A nanobody meets a bacterial ATPase

A glutamate just after the opening methionine stands out on our target, a bacterial ATPase or one domain of it: a negative charge on a strand, beside a largely hydrophobic surface.

The target: MEKIYIIGDIHTVSVFRLSGVEGVVSTADNALSKLEEIIVKRDAGIVLMTNDLAADLQARIREINLSMPSPVVIEIPAIDDTGGFRKSAMNYISEALGISL

The starting binder, a nanobody: QVQLQESGGGLVQAGGSLRLSCAASGSVSNIILMGWYRQAPGKLRELVAAILSAGGTSYADSVKGRFTISRDNAKNTVYLQMNSLKAEDTAVYYCNARVWVGGGLEAYWGQGTQVTVSS

A model of the two together, with the target as the first chain:
């Protein structure tokens, strides 16, 4: 059984941690090293990255996706905190992934 | 328990187009991600394209601009529209789904469909 990881800012990660997703808080400076730490664990099925953190890692993301069936590294938007109650944890996850966790 | 049925493979001339379909059945409400992989003889299986149920996509560099993944949520079906096909696209194409099962993911694979591009 594989895990979902999320690499993102503290707000985005905090939402996902409520649902059993492995959260990795990161910034642009350490996003690559955090991604590599996940890859060497060999238990990821999906690695979610917020768009801003994935922007400078495209070559590595493509290499990972090309070289093995797992994980699939795929981008999602970070949580938009201007939405108030409409952007509750469940609403954000459903909008970003298309399912409830 | 998800079953995946691929269709749409075949023989096509270089420069031509094909559309692959993958219909999911069974416990489909928790599918987070579907995608297409391909494997040519003597090569590793590689991701071609993936789509989140919400619509976010990822593509291999070798197919960007030529292939489009899409999803029909009502039919639980994903499609791969393959345009401007090249001999290097010849492979068995496999559908894959990642399903959330509470605390983790399970992966399901289709049987594969052959795509052959003649020059």
């Amino acid at each position: 059984m594989e895990k979902i990881y999320i690499i993102g800012d503290i707000h985005t990660v905090s939402v996902f941690r409520l649902s059993g997703v492995e959260g990795v808080v990161s910034t642009a400076d350490n996003a690559l090293s955090k991604l590599e730490e996940i890859i060497v664990k060999r238990d990821a099925g999906i690695v979610l990255m917020t768009n801003d953190l994935a922007a400078d890692l495209q070559a590595r993301i493509r290499e990972i996706n090309l070289s093995m069936p797992s994980p699939v590294v795929i981008e999602i938007p970070a949580i938009d905190d201007t939405g108030g109650f409409r952007k509750s944890a469940m609403n954000y996850i459903s909008e970003a992934l298309g399912i409830s966790l | 328990q998800v079953q995946l049925q691929e269709s749409g493979g075949g023989l096509v001339q270089a420069g031509g187009s094909l559309r692959l379909s993958c219909a999911a059945s069974g416990s489909v409400s928790n599918i987070i991600l579907m995608g297409w992989y391909r494997q040519a003889p003597g090569k590793l299986r590689e991701l071609v394209a993936a789509i989140l149920s919400a619509g976010g996509t990822s593509y291999a560099d070798s197919v960007k601009g030529r292939f489009t993944i899409s999803r029909d949520n009502a039919k639980n079906t994903v499609y791969l529209q393959m345009n401007s096909l090249k001999a290097e696209d010849t492979a068995v194409y496999y559908c894959n789904a990642r399903v959330w099962v509470g605390g983790g993911l399970e992966a399901y694979w289709g049987q594969g469909t052959q795509v052959t591009v003649s020059s």

All the structures and binding verdicts here come from prediction, and none is measured. Residues are numbered sequentially along each chain, without an antibody scheme. Each round mutates the binder's running best, initially the starting sequence, and is compared with it.

What do L52G and T57Y do together in CDR2? Prediction: the pair is strongly deleterious. The binder's Leu52 rests against the target's Ile74, which Thr57 only grazes, and neither replacement holds a steady contact. The binder's Ala54 also loses its backbone hydrogen bond to the target's Leu97. Removing a hydrophobic side chain plausibly hurts, though the mutations are not tested separately.

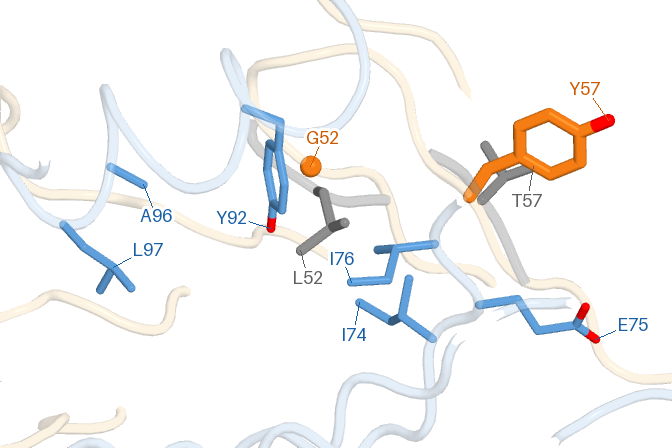
L52G and T57Y near the target's Ile74 and Leu97, with old side chains gray, new ones orange and target residues blue. Here and below, any dashes link polar atoms that lie close in one sampled model; the discussion ignores those that don't recur across predictions.

What about L52M with R98L, in CDR3? Prediction: far inferior by the score. The binder's Arg98 forms a salt bridge with that glutamate, the target's Glu2, lies against its Ile46, and hydrogen-bonds to its Ser70 and Pro69 backbone. Leucine can supply none of those polar bonds, but the variant has no reliable placement, so we cannot divide the blame.

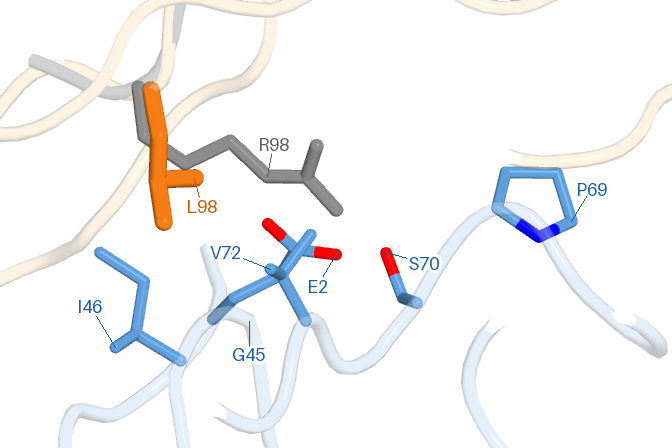
R98L laid onto the earlier design's pose, near the target's Glu2, Ile46, Pro69 and Ser70.

How does N30S in CDR1 fare alongside W100V in CDR3? Prediction: the combination is deleterious. Binder position 30 stays at the fringe of the interface. The binder's Trp100 spans the target's Ile4 and Leu101, whereas valine reaches Ile99 and Leu101 and gives up Ile4. Shorter reach may be the cost.

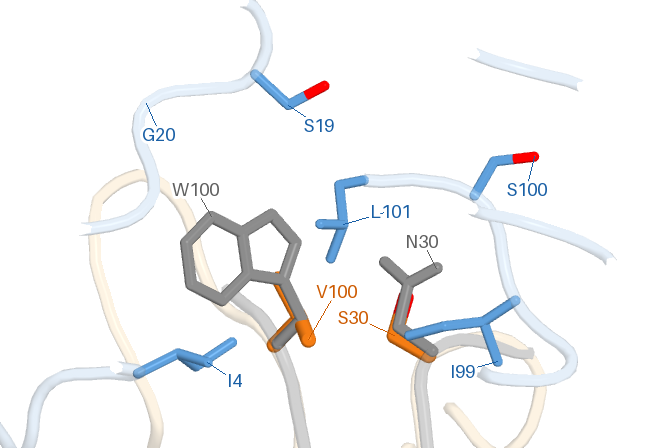
W100V and N30S near the target's Ile4, Ile99 and Leu101.

Suppose we make L33V in CDR1 and S53Y in CDR2? Prediction: this design is far inferior by the score. Valine keeps Leu33's contact with the target's Ile46 but trades Val72 for Ile74. Tyrosine still meets the target's Gly98, yet binder positions 53 and 54 both lose their backbone bonds to Leu97. The ring may crowd this turn, although valine could contribute too.

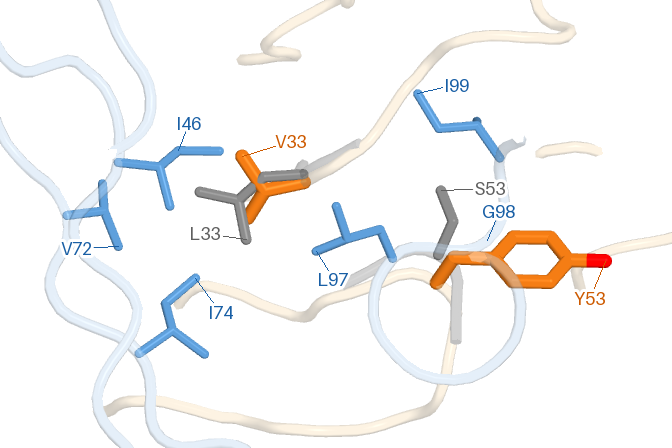
L33V and S53Y near the target's Ile46, Val72, Ile74 and Leu97.

What follows from A50F and L52I, both in CDR2? Prediction: they are jointly deleterious. Phenylalanine presses against the target's Val72, which alanine only brushes, and isoleucine retains Ile74. However, the binder's Ala54 loses its bond to the target's Leu97, and its Ile32 leaves the target's Ile99. The altered shape perhaps displaces neighboring contacts.

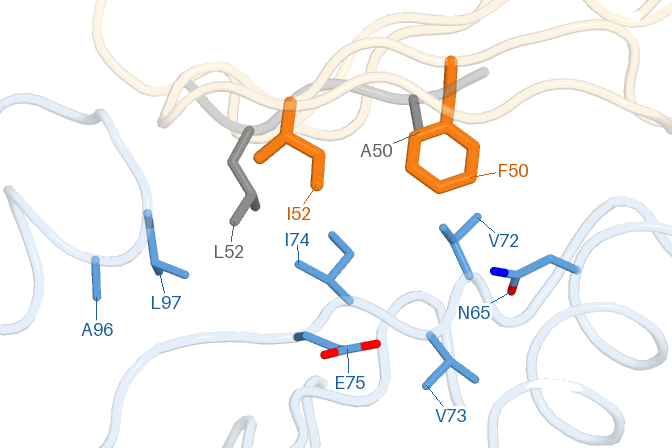
L52I and A50F near the target's Val72 and Ile74.

What happens with G104K in CDR3? Prediction: inferior by the score. The binder's glycine skims the target's Met1 and Glu2, while lysine leans on Met1 without forming a salt bridge to Glu2. The contacts do not explain the decline.

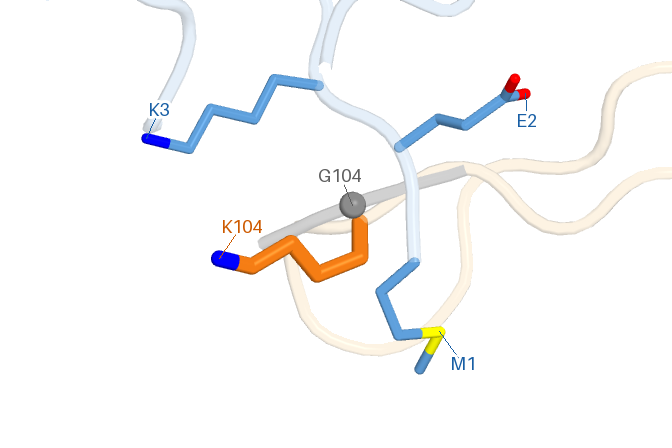
G104K beside the target's Met1, Glu2 and Lys3.

And if I32G in CDR1 accompanies G104M? Prediction: the effect is strongly deleterious. Methionine lies along the target's Met1, Glu2 and Lys3. Glycine, though, surrenders Ile32's hydrophobic packing against the target's Ile46 and Ile99, and the binder's Ala54 parts from the target's Leu97. A gap at position 32 is a plausible cause, but is not isolated.

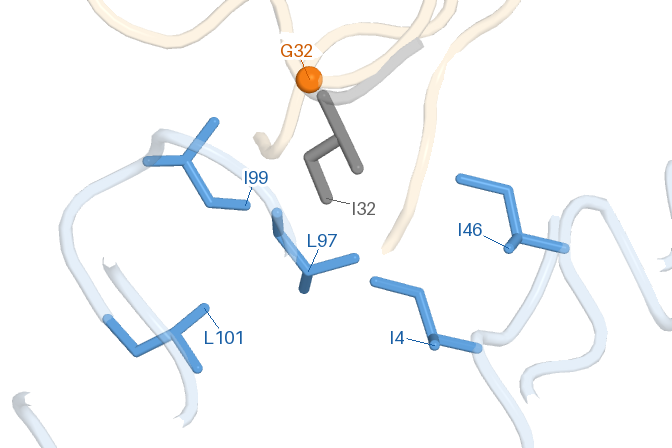
I32G near the target's Ile46, Leu97 and Ile99.

What does S29Y do in CDR1? Prediction: the mutation is about neutral, and we do not keep it. Serine and tyrosine alike hardly reach the target's Ile99, so the ring probably has little to work with.

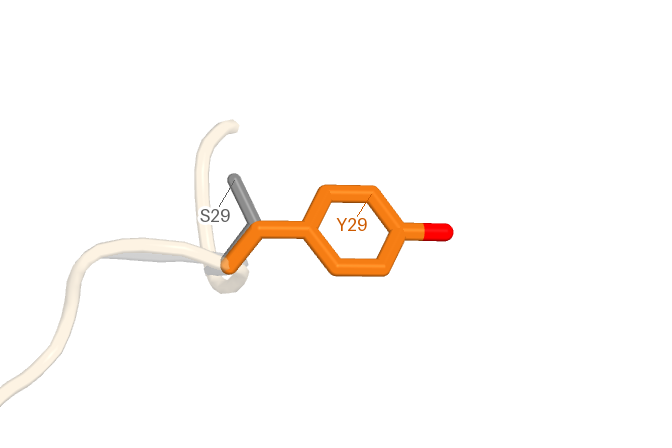
S29Y, with no target residue near enough to draw.

Where does G56R in CDR2 leave us? Prediction: it is superior by the score and becomes the running best. Glycine only grazes the target's Ile74. Arginine extends along the target's Ile76 and Pro77 and hydrogen-bonds to the backbone of Glu95 and Ala96. Its long stem and polar tip seem suited to a spot offering both hydrophobic surface and backbone carbonyls.

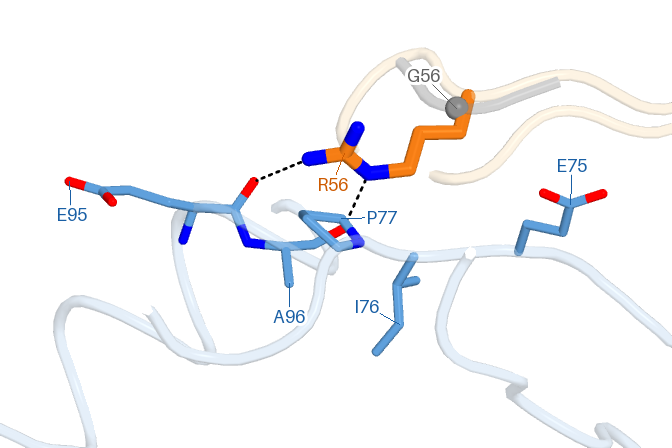
G56R near the target's Ile76, Pro77, Glu95 and Ala96.

With Arg56 carried forward, what does L52K bring? Prediction: lysine is strongly deleterious. Like leucine, it touches the target's Ile74, but it brings a charge to a hydrophobic patch, presumably at a cost. The binder's Ala54 loses its bond to the target's Leu97, and its framework Leu47 leaves the target's Val72.

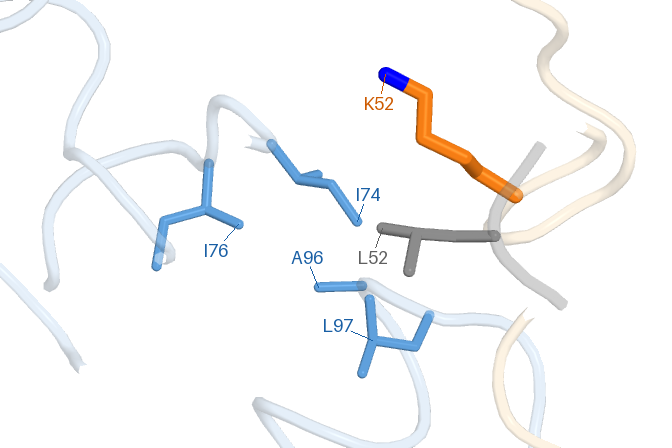
L52K near the target's Ile74 and Leu97.

How does R56L compare? Prediction: it falls far below the running best by the score. Leucine keeps the target's Ile76 but loses Pro77 and the bonds to Glu95 and Ala96. Hydrophobic contact alone apparently cannot replace what arginine's tip provides.

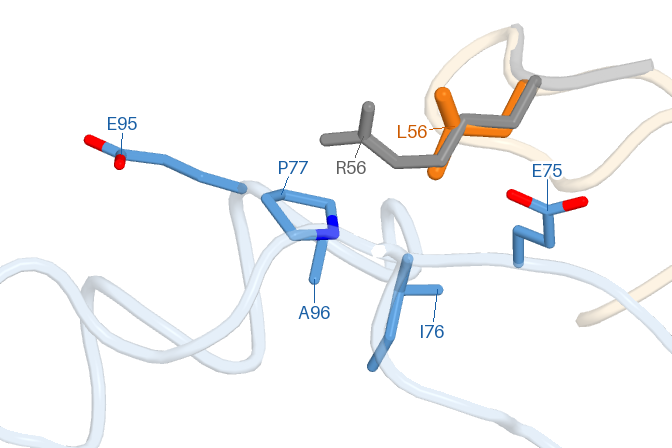
R56L near the target's Ile76, Pro77, Glu95 and Ala96.

What if we try W100R? Prediction: a strongly deleterious change. Arginine keeps tryptophan's contacts with the target's Ile4 and Leu101 and adds a hydrogen bond to its Ser19 backbone, while the binder's Val101 leaves the target's Met1. A flexible, charged chain probably covers this hydrophobic patch less well than a broad ring.

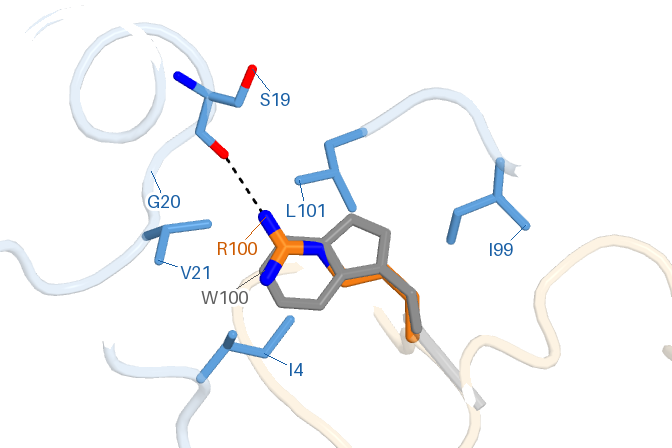
W100R near the target's Ile4, Ser19 and Leu101.

What is the outcome of R56I? Prediction: by the score, isoleucine is inferior. It too touches only the target's Ile76, forfeiting arginine's hydrogen bonds. The drop is milder than with leucine, but both point to the value of reach and a polar tip.

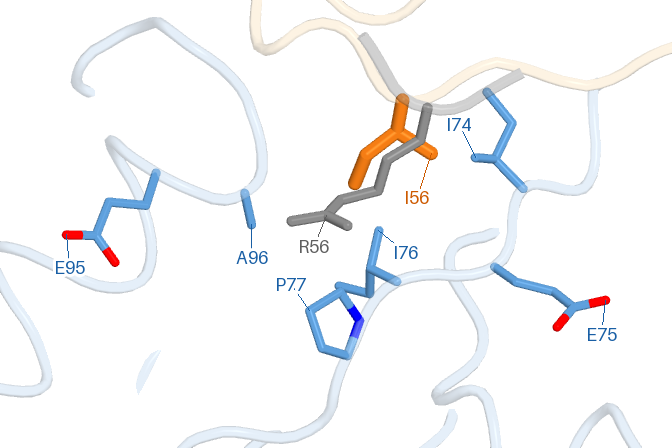
R56I near the target's Ile76, Glu95 and Ala96.

What becomes of the design with R98F? Prediction: the mutation is strongly deleterious. No trustworthy complex emerges, so we have no new contacts to read. Phenylalanine cannot pair with the target's Glu2 or bond to its Pro69 backbone, and this lone substitution suggests that arginine's polar network anchors the binder.

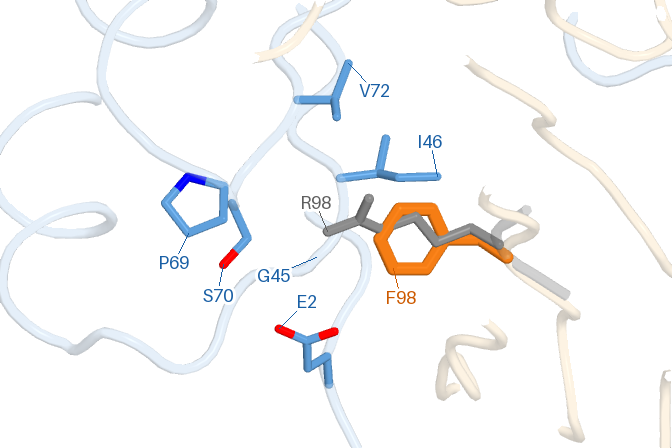
R98F near the target's Glu2, Ile46, Pro69 and Ser70.

How about W100L? Prediction: this variant is inferior by the score. Like valine earlier, leucine settles against the target's Ile99 and Leu101 and misses Ile4. It suffers less than arginine, suggesting that the position favors both hydrophobicity and size.

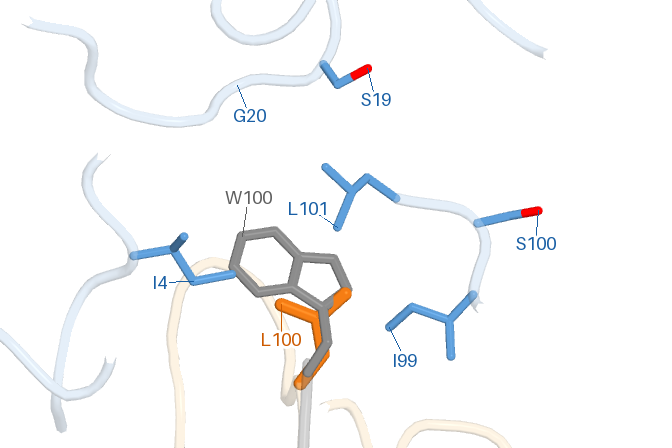
W100L near the target's Ile4, Ile99 and Leu101.

What does L52Y do? Prediction: tyrosine is strongly deleterious. It still meets the target's Ile74, but the binder's Leu47 loses the target's Asn65 and Val72, and its Ser53 loses the target's Gly98. The larger ring may push the surrounding surface out of position.

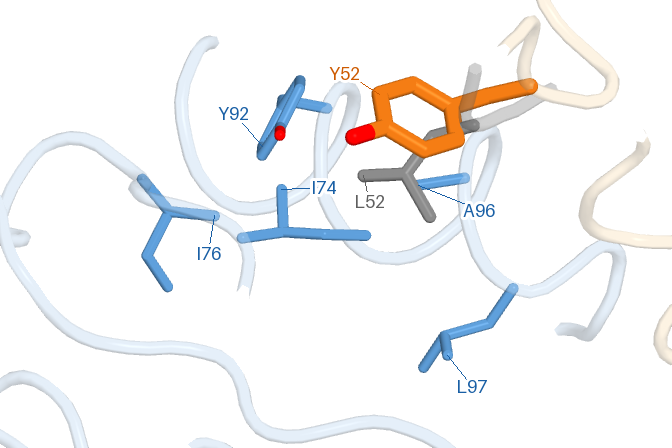
L52Y near the target's Ile74 and Leu97.

What do we get from I32L with S53A? Prediction: the pair is beneficial and joins Arg56 in the running best. Leucine keeps isoleucine's target partners, Ile46, Leu97 and Ile99. Alanine keeps serine's backbone bond to the target's Leu97, which needs no hydroxyl, and its contact with Gly98. The binder's Arg56 and Arg98 add packing against the target's Ala96 and Gly45, respectively. The fit may be subtly closer, but neither mutation earns sole credit.

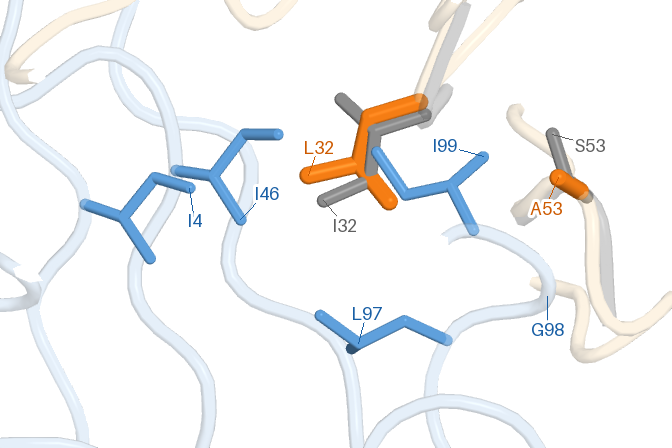
I32L and S53A near the target's Ile46, Leu97, Gly98 and Ile99.

What about reversing one of those, L32I, while adding L105V in CDR3? Prediction: the result is far inferior by the score. Valine preserves Leu105's backbone bond to the target's Glu2 and its packing against Glu2, Ile4, Gly45 and Ile46. Isoleucine loses the target's Leu97, as does the backbone bond from the binder's Ala53, and its Arg56 lets go of the target's Pro77 and Glu95. Either change in shape could be responsible.

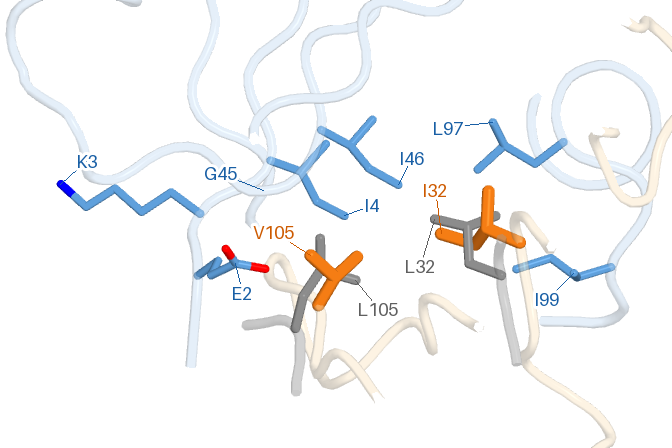
L105V and L32I near the target's Glu2, Ile4, Ile46 and Leu97.

The best design overall carries I32L, S53A and G56R. It is far superior to the start by the score, and its interface is predicted with confidence.

Its sequence: QVQLQESGGGLVQAGGSLRLSCAASGSVSNILLMGWYRQAPGKLRELVAAILAAGRTSYADSVKGRFTISRDNAKNTVYLQMNSLKAEDTAVYYCNARVWVGGGLEAYWGQGTQVTVSS

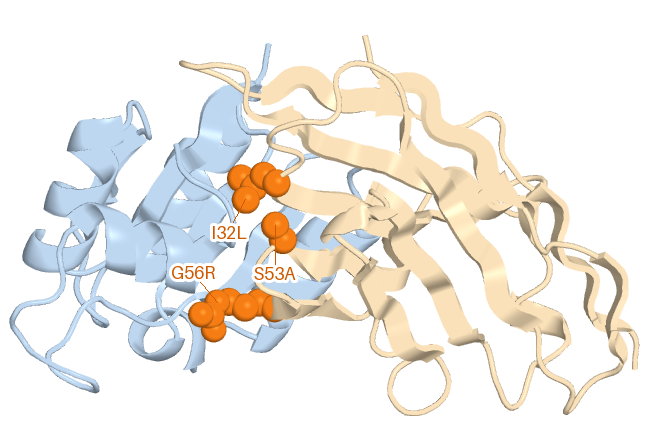
The final complex, with the target pale blue, the binder pale orange and side chains that differ from the start as orange spheres.

So what does this target want? The predictions favor arginine at binder position 98, paired with the target's Glu2, and at 56, reaching the backbone of its Glu95 and Ala96. They favor hydrophobic side chains of fitting shape elsewhere: Leu52 on the target's Ile74, and the broad Trp100 across its Ile4 and Leu101. On the evidence of paired mutations only, they also favor leucines at 32, 33 and 105 around the target's Ile46, and a small residue at 53 that preserves CDR2's backbone bonds to the target's Leu97.

They argue against hydrophobic replacements for either arginine, charge at 52 or 100, an aromatic ring at 52, smaller side chains at 100 and lysine at 104. An added contact is no guarantee of stronger predicted binding, especially when those backbone bonds to Leu97 give way.